Client: The target is a bacterial KTSC domain-containing protein: MPVQQIRGSSAIERVAYNPLSRELSVWFSGRRRYIYSDVPAEIYQSLCEAGSAGRFVNSAVRGRFDCRADPPRRRYPD

The starting nanobody is: DVQLQESGGGLVQAGGSLRLSCAASGSISSFVLVGWWRQAPGKEREFVARILKGDGTALADSVKGRFTISIDSAENTLALQMNRLKPEDTAVYYCFAFDNRSYWGQGTQVTVSS

Predicted structure:
């Protein structure tokens, strides 16, 4: 799975995309990654050309695809 | 449902120009991302240019300085101005739009002869 290093000042350190599973992985500072499901390859391709990967993810990815954290976030029962 | 329709393709000599347009049945400015991809015979479809709402434009390195992407709000179209065309620009060009779903046009053929 290819990994793209993100240049410039950004909250995102790396991205990777698996075209067979259509999963986009995004690593923020602090080693946790977020895995977005059913992401079109075109969104990944456009992200690779973004001047700010963080701004792109916030605008075009976050909230638009199912997402899970790796490692998973801890939850507290109510 | 959004429909996208490309126009403006054709045959042009190397060094020439073409302008592609993509008409949308809904408001083109409502999408988070609009852009152009192209596919040459025997190759995978590749990124050409896009506009991201709130972030602006990006172009593939192979077309920077030659192609310009824009939205015409009055005509409700996405445009791709292609200058200094080369034979390697020969492909079917597809309009793409995204909000929470992906929408593709049928494509328009651009052929650049040497």

Consultant: However plausible they look, all structures and binding effects here are computed, not measured.

Client: Numbering sequentially along each chain, what about F to N at position 96 with F to M at 98, in the binder's CDR3?

Consultant: F96 rests against target E42, and F98 against target I43, R64 and F65. The predicted effect is strongly negative, with no reliable pose. Losing two aromatic rings probably removes important packing, though their shares can't be separated.

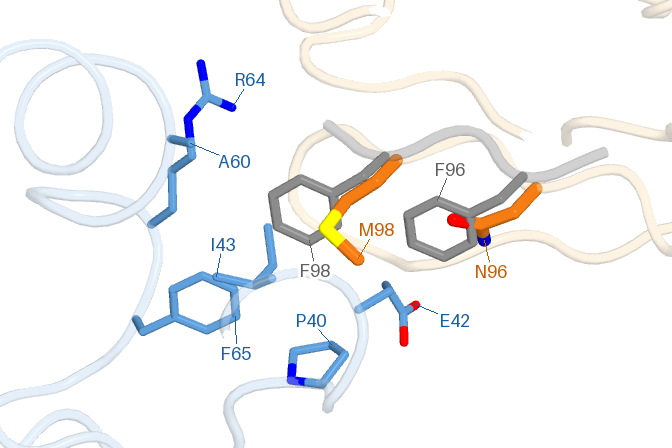
F96N and F98M near target E42, I43, R64 and F65, with old side chains gray, new ones orange and target residues blue. Throughout, dashed lines are the polar contacts of just the one model drawn; the text goes by what most predictions agree on, which may be fewer bonds.

Client: And D to R at position 55, in CDR2, with F to L at 98?

Consultant: Binder D55 forms a salt bridge with target R55, while F98 covers I43, R64 and F65. The modelled interface deteriorates severely, leaving no dependable placement. Two facing arginines could repel, and leucine may underfill the ring's space.

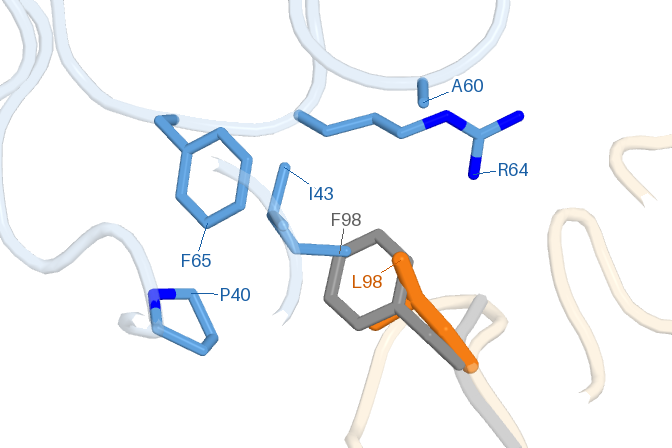
F98L near target I43, R64 and F65, with the variant laid onto the parent's pose.

Client: What does L to T at position 52 do?

Consultant: This CDR2 leucine leans on target F56. Computed binding goes up, and the variant becomes the parent. Threonine still touches F56, while binder R50 adds packing and a backbone hydrogen bond with target S46, and D55 reaches target A50. The smaller side chain may let its neighbours settle closer.

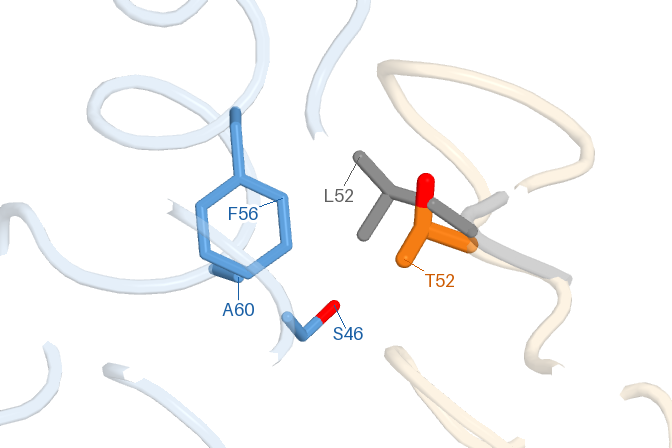
L52T beside target S46, F56 and A60.

Client: Next, T to G at position 52 and F to A at 98?

Consultant: T52 touches target F56; F98 now sits against target P40, I43 and F65. The pair is predicted to weaken binding greatly. Glycine makes no steady contact, alanine keeps only P40, and the binder shifts, losing contacts with target Q45, E49 and F56 despite forming others. Too little bulk seems left to hold the original position.

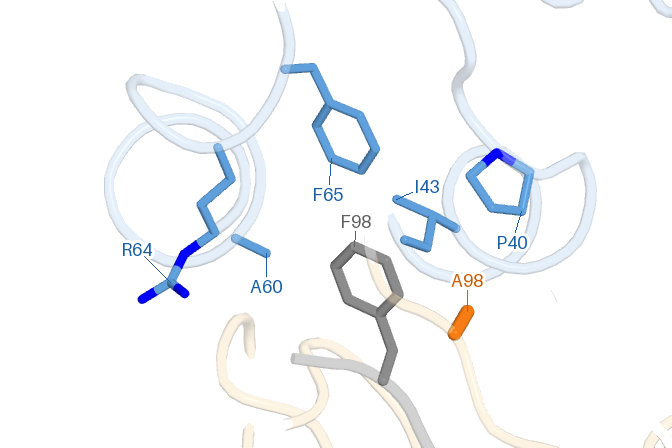
F98A near target P40, I43 and F65.

Client: How about F to Y at position 96?

Consultant: The old ring lies against target E42. The predicted effect is neutral, so the parent stays. Tyrosine packs there too, and its hydroxyl apparently adds little.

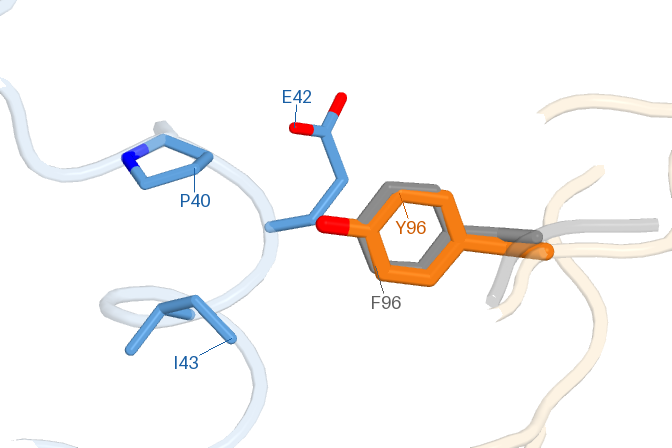
F96Y beside target P40, E42 and I43.

Client: Suppose D to L at position 55 comes with F to M at 98?

Consultant: Besides its salt bridge, D55 in this parent hydrogen-bonds to the backbone of target G51 and S52 and touches A50, G51 and F56. F98 meets target P40, I43 and F65. Computed binding goes down sharply, and no convincing pose emerges. Leucine cannot make those polar bonds, and flexible methionine may replace a ring poorly.

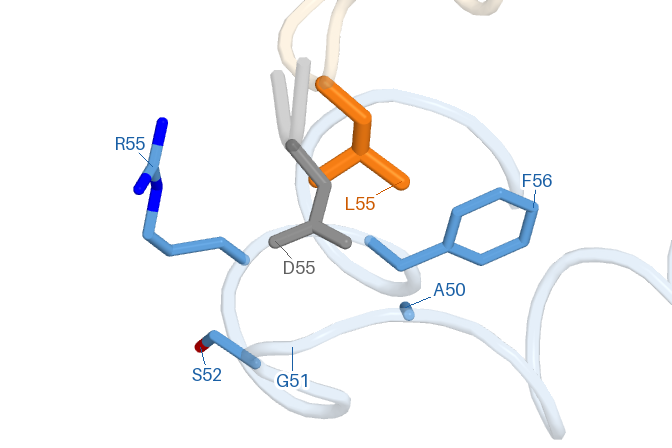
D55L near target G51, S52 and R55.

Client: And F to L at position 96?

Consultant: F96's partner is target E42. The modelled interface holds about level, and the parent is kept. Leucine maintains the packing, and binder S102 gains a hydrogen bond to E42. A ring seems optional here.

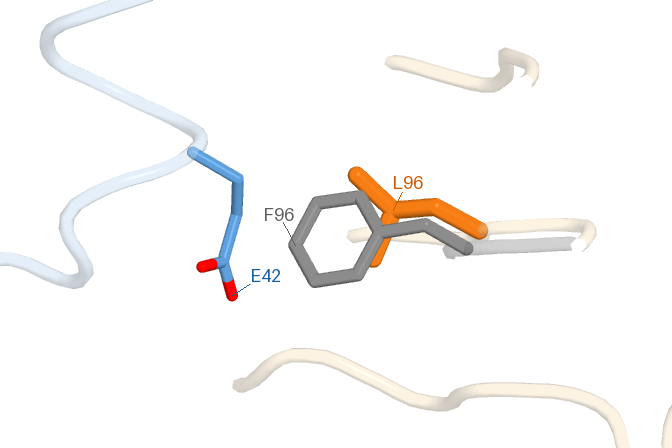
F96L beside target E42.

Client: What happens with D to W at position 55 alone?

Consultant: The aspartate bonds to target G51, S52 and R55. This swap is predicted to weaken binding drastically, with no trustworthy pose. Tryptophan is bulky and uncharged, so it probably suits this polar spot badly.

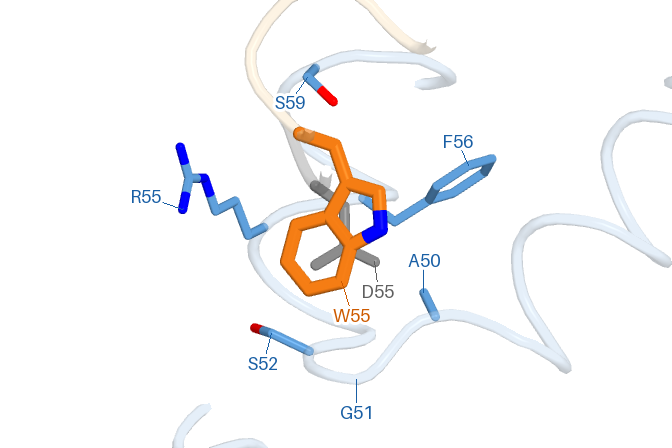
D55W near target G51, S52, R55 and F56.

Client: In CDR1, V to Y at position 32?

Consultant: V32 nestles against target A60 and R64. The predicted effect is negative. Tyrosine keeps R64 but trades A60 for S59, perhaps because it is too large to sit where valine does.

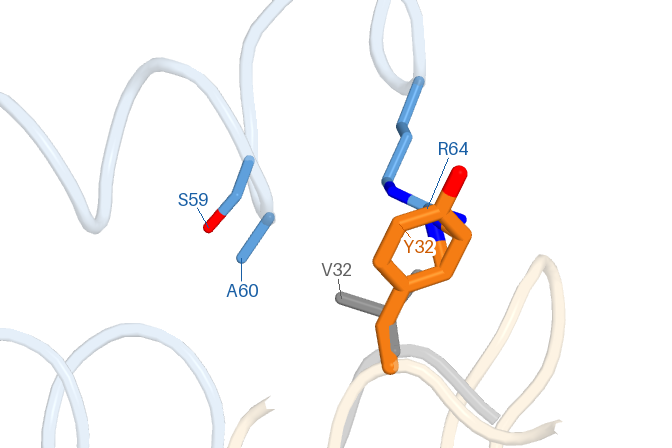
V32Y beside target S59, A60 and R64.

Client: Then V to F at position 32, with N to R at 100 in CDR3?

Consultant: V32 contacts target A60 and R64, and N100 hydrogen-bonds to that arginine. The modelled interface deteriorates. Phenylalanine reaches S59, A60 and R64, but R100 only grazes target G63 and R64. Although binder D99 gains a salt bridge to R64, binder L33, R50 and T52 all lose target F56. The added bulk may push that patch apart.

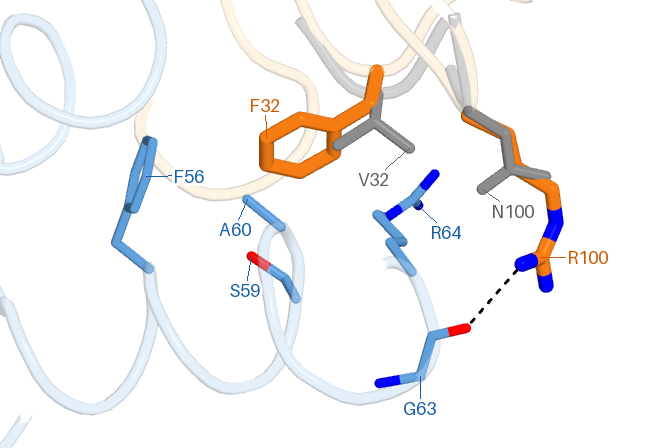
V32F and N100R near target F56, S59, A60, G63 and R64.

Client: What of D to I at position 55 with N to R at 100?

Consultant: D55 pairs with target R55 and the nearby backbone, and N100 with target R64. Down goes computed binding, by a wide margin, without a credible pose. Isoleucine cannot replace aspartate's bonds, and the new arginine may be repelled by R64.

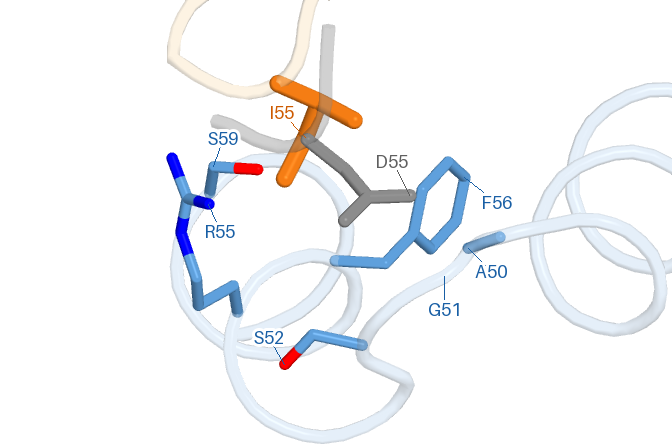
D55I near target G51, S52 and R55.

Client: And R to K at position 50, in CDR2, with F to S at 96?

Consultant: R50 hydrogen-bonds to target S46 and packs against it and F56; F96 touches target E42. The predicted effect is heavily negative, and the placement is uncertain. Lysine keeps the charge but lacks arginine's flat, multiply bonding tip, while serine offers little packing. Either could be responsible.

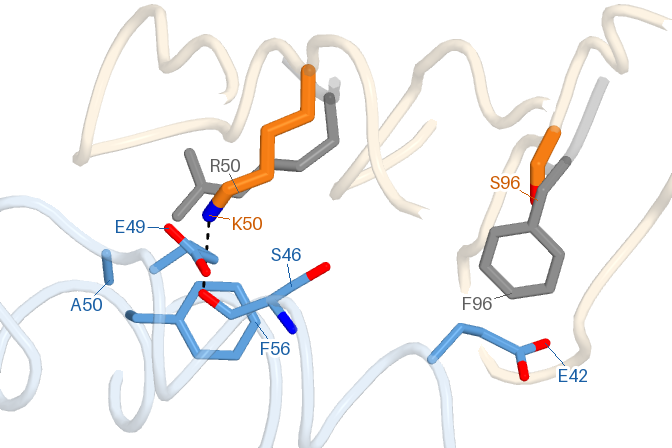
R50K and F96S near target E42, S46 and F56.

Client: How does D to P at position 55 fare?

Consultant: D55 supplies the bonds to target G51, S52 and R55. The modelled interface deteriorates badly, with no reliable pose. Proline could distort the loop, but since tryptophan also fares poorly alone, losing aspartate's bonds is the simpler inference.

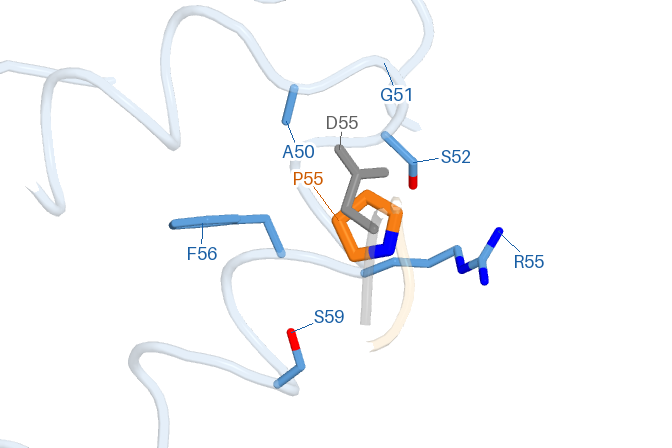
D55P near target G51, S52 and R55.

Client: Consider V to D at position 32 with F to L at 98.

Consultant: V32 sits on target A60 and R64, and F98 on P40, I43 and F65. Together the swaps are predicted to weaken binding severely, and the pose is unresolved. Aspartate might be expected to attract R64, but partly burying a charge while shrinking F98 probably costs more.

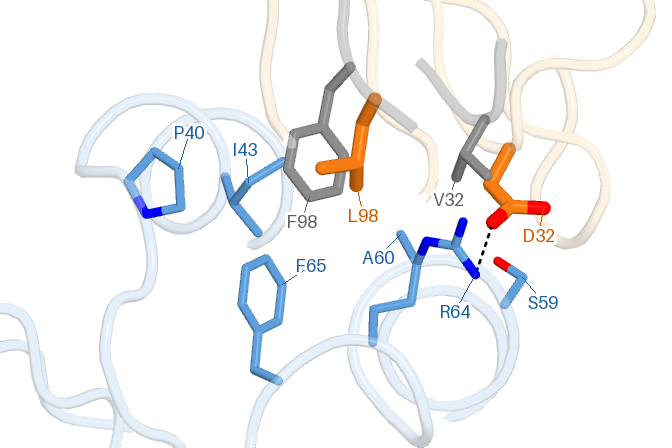
V32D and F98L near target I43, A60, R64 and F65.

Client: What about R to Y at position 50 with F to Y at 96?

Consultant: R50 engages target S46 and F56, and F96 target E42. The predicted effect is positive, making this the new parent. Y50 retains the packing and the hydrogen bond to S46's backbone, and Y96 stays on E42, though D55 loses its salt bridge and F56 contact. Since the swap at 96 is neutral alone, Y50 is the likelier cause, perhaps by offering a rigid ring with a hydrogen-bonding tip.

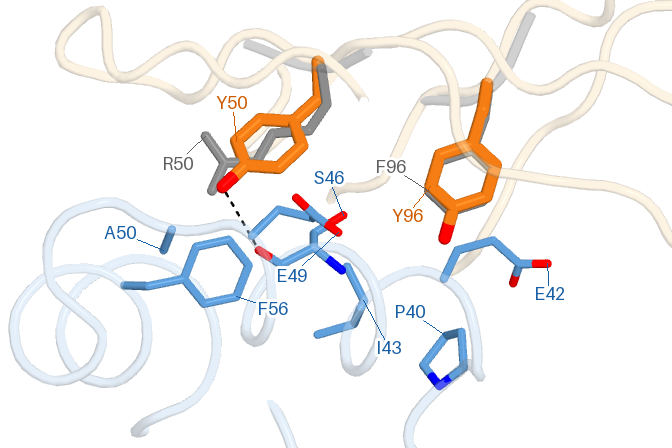
R50Y and F96Y near target E42, S46 and F56.

Client: Now A to T at position 58, in CDR2, and F to Y at 98?

Consultant: A58 touches target E49, while F98 fits against target P40, I43 and F65. Computed binding goes down. T58 keeps E49; Y98 leaves P40 and hydrogen-bonds to target A60's backbone, and D55's salt bridge returns. These contacts don't readily explain the loss, and neither swap is isolated.

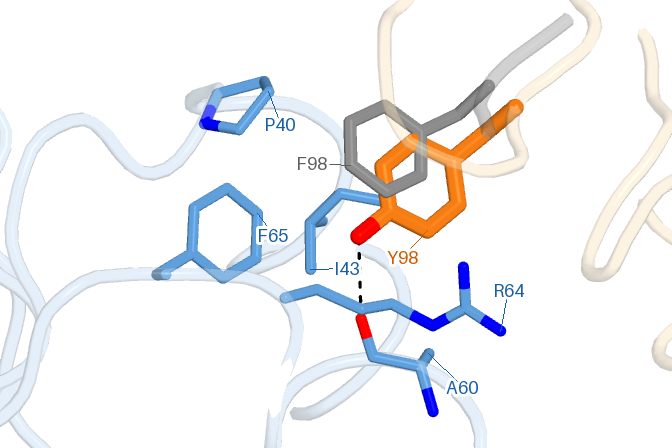
F98Y near target P40, I43, A60 and F65.

Client: And L to W at position 33, in CDR1, with Y to F at 96?

Consultant: L33 presses on target F56, and Y96 on target E42. The modelled interface deteriorates greatly, with no dependable pose. Phenylalanine and tyrosine at 96 were interchangeable in an earlier parent, so crowding by tryptophan is the main suspect.

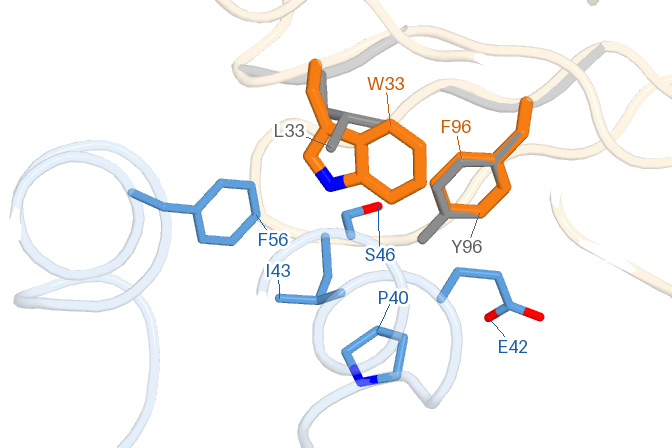
L33W and Y96F near target E42 and F56, with the variant laid onto the parent's pose.

Client: What about T to L at position 52 and T to P at 57, both in CDR2?

Consultant: T52 touches target F56, whereas T57 has no steady target contact. This variant is predicted to strengthen binding and becomes the parent. The restored leucine reaches F56 and S59, binder V32 also gains S59, and D55 recovers its salt bridge. P57 makes no lasting contact but may stiffen the loop. Threonine was favored at 52 earlier, so the preference may depend on neighbours, or proline may supply the gain.

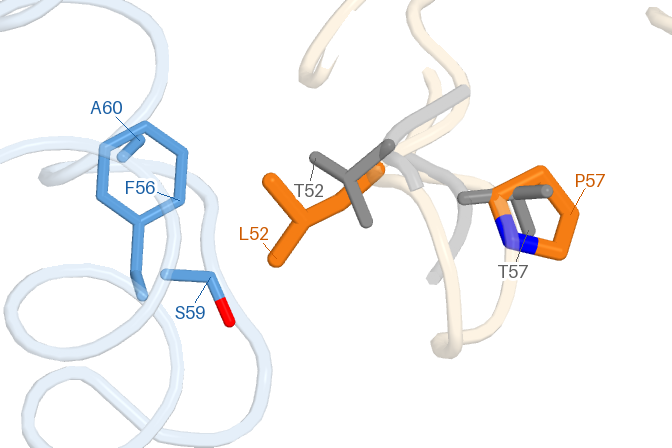
T52L and T57P near target F56, S59 and A60.

Client: Which design is best overall?

Consultant: That latest parent, with a confidently modelled interface and far better predicted binding than the start: DVQLQESGGGLVQAGGSLRLSCAASGSISSFVLVGWWRQAPGKEREFVAYILKGDGPALADSVKGRFTISIDSAENTLALQMNRLKPEDTAVYYCYAFDNRSYWGQGTQVTVSS

Its net swaps are R to Y at position 50, T to P at 57 and F to Y at 96.

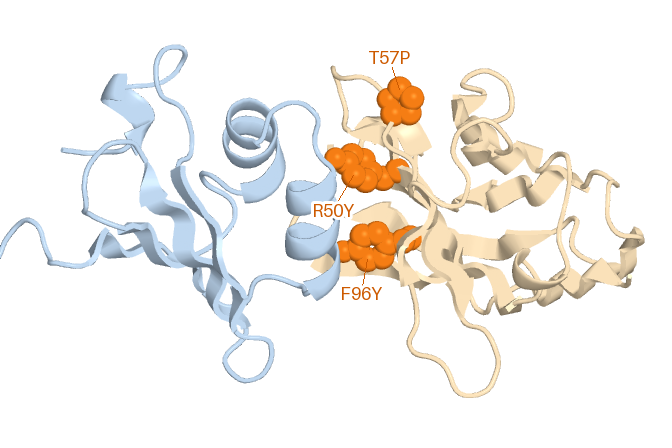
The whole final complex, target pale blue and binder pale orange, with side chains that differ from the start as orange spheres.

Client: So what does this target want from a binder?

Consultant: The predictions favor aspartate at binder position 55, facing target R55, and phenylalanine at 98, against target P40, I43 and F65. Every variant replacing either does worse, although 98 never changes alone. Around target F56 they favor leucine at 33, tyrosine at 50, and leucine or threonine at 52, with the leucine at 52 doing well alongside proline at 57.

Near target R64, they favor compact valine at 32 and asparagine at 100, beside D99's backbone hydrogen bond. Position 96, on target E42, tolerates phenylalanine, tyrosine or leucine. Binder framework residues W37, F47 and W104, never varied, cover target E42, Q45 and E49.

The predictions argue against large rings at 32 and giving up the acid at 55. Less certainly, because these swaps come paired, they disfavor tryptophan at 33, lysine at 50, small polar residues at 96, smaller side chains at 98 and arginine at 100.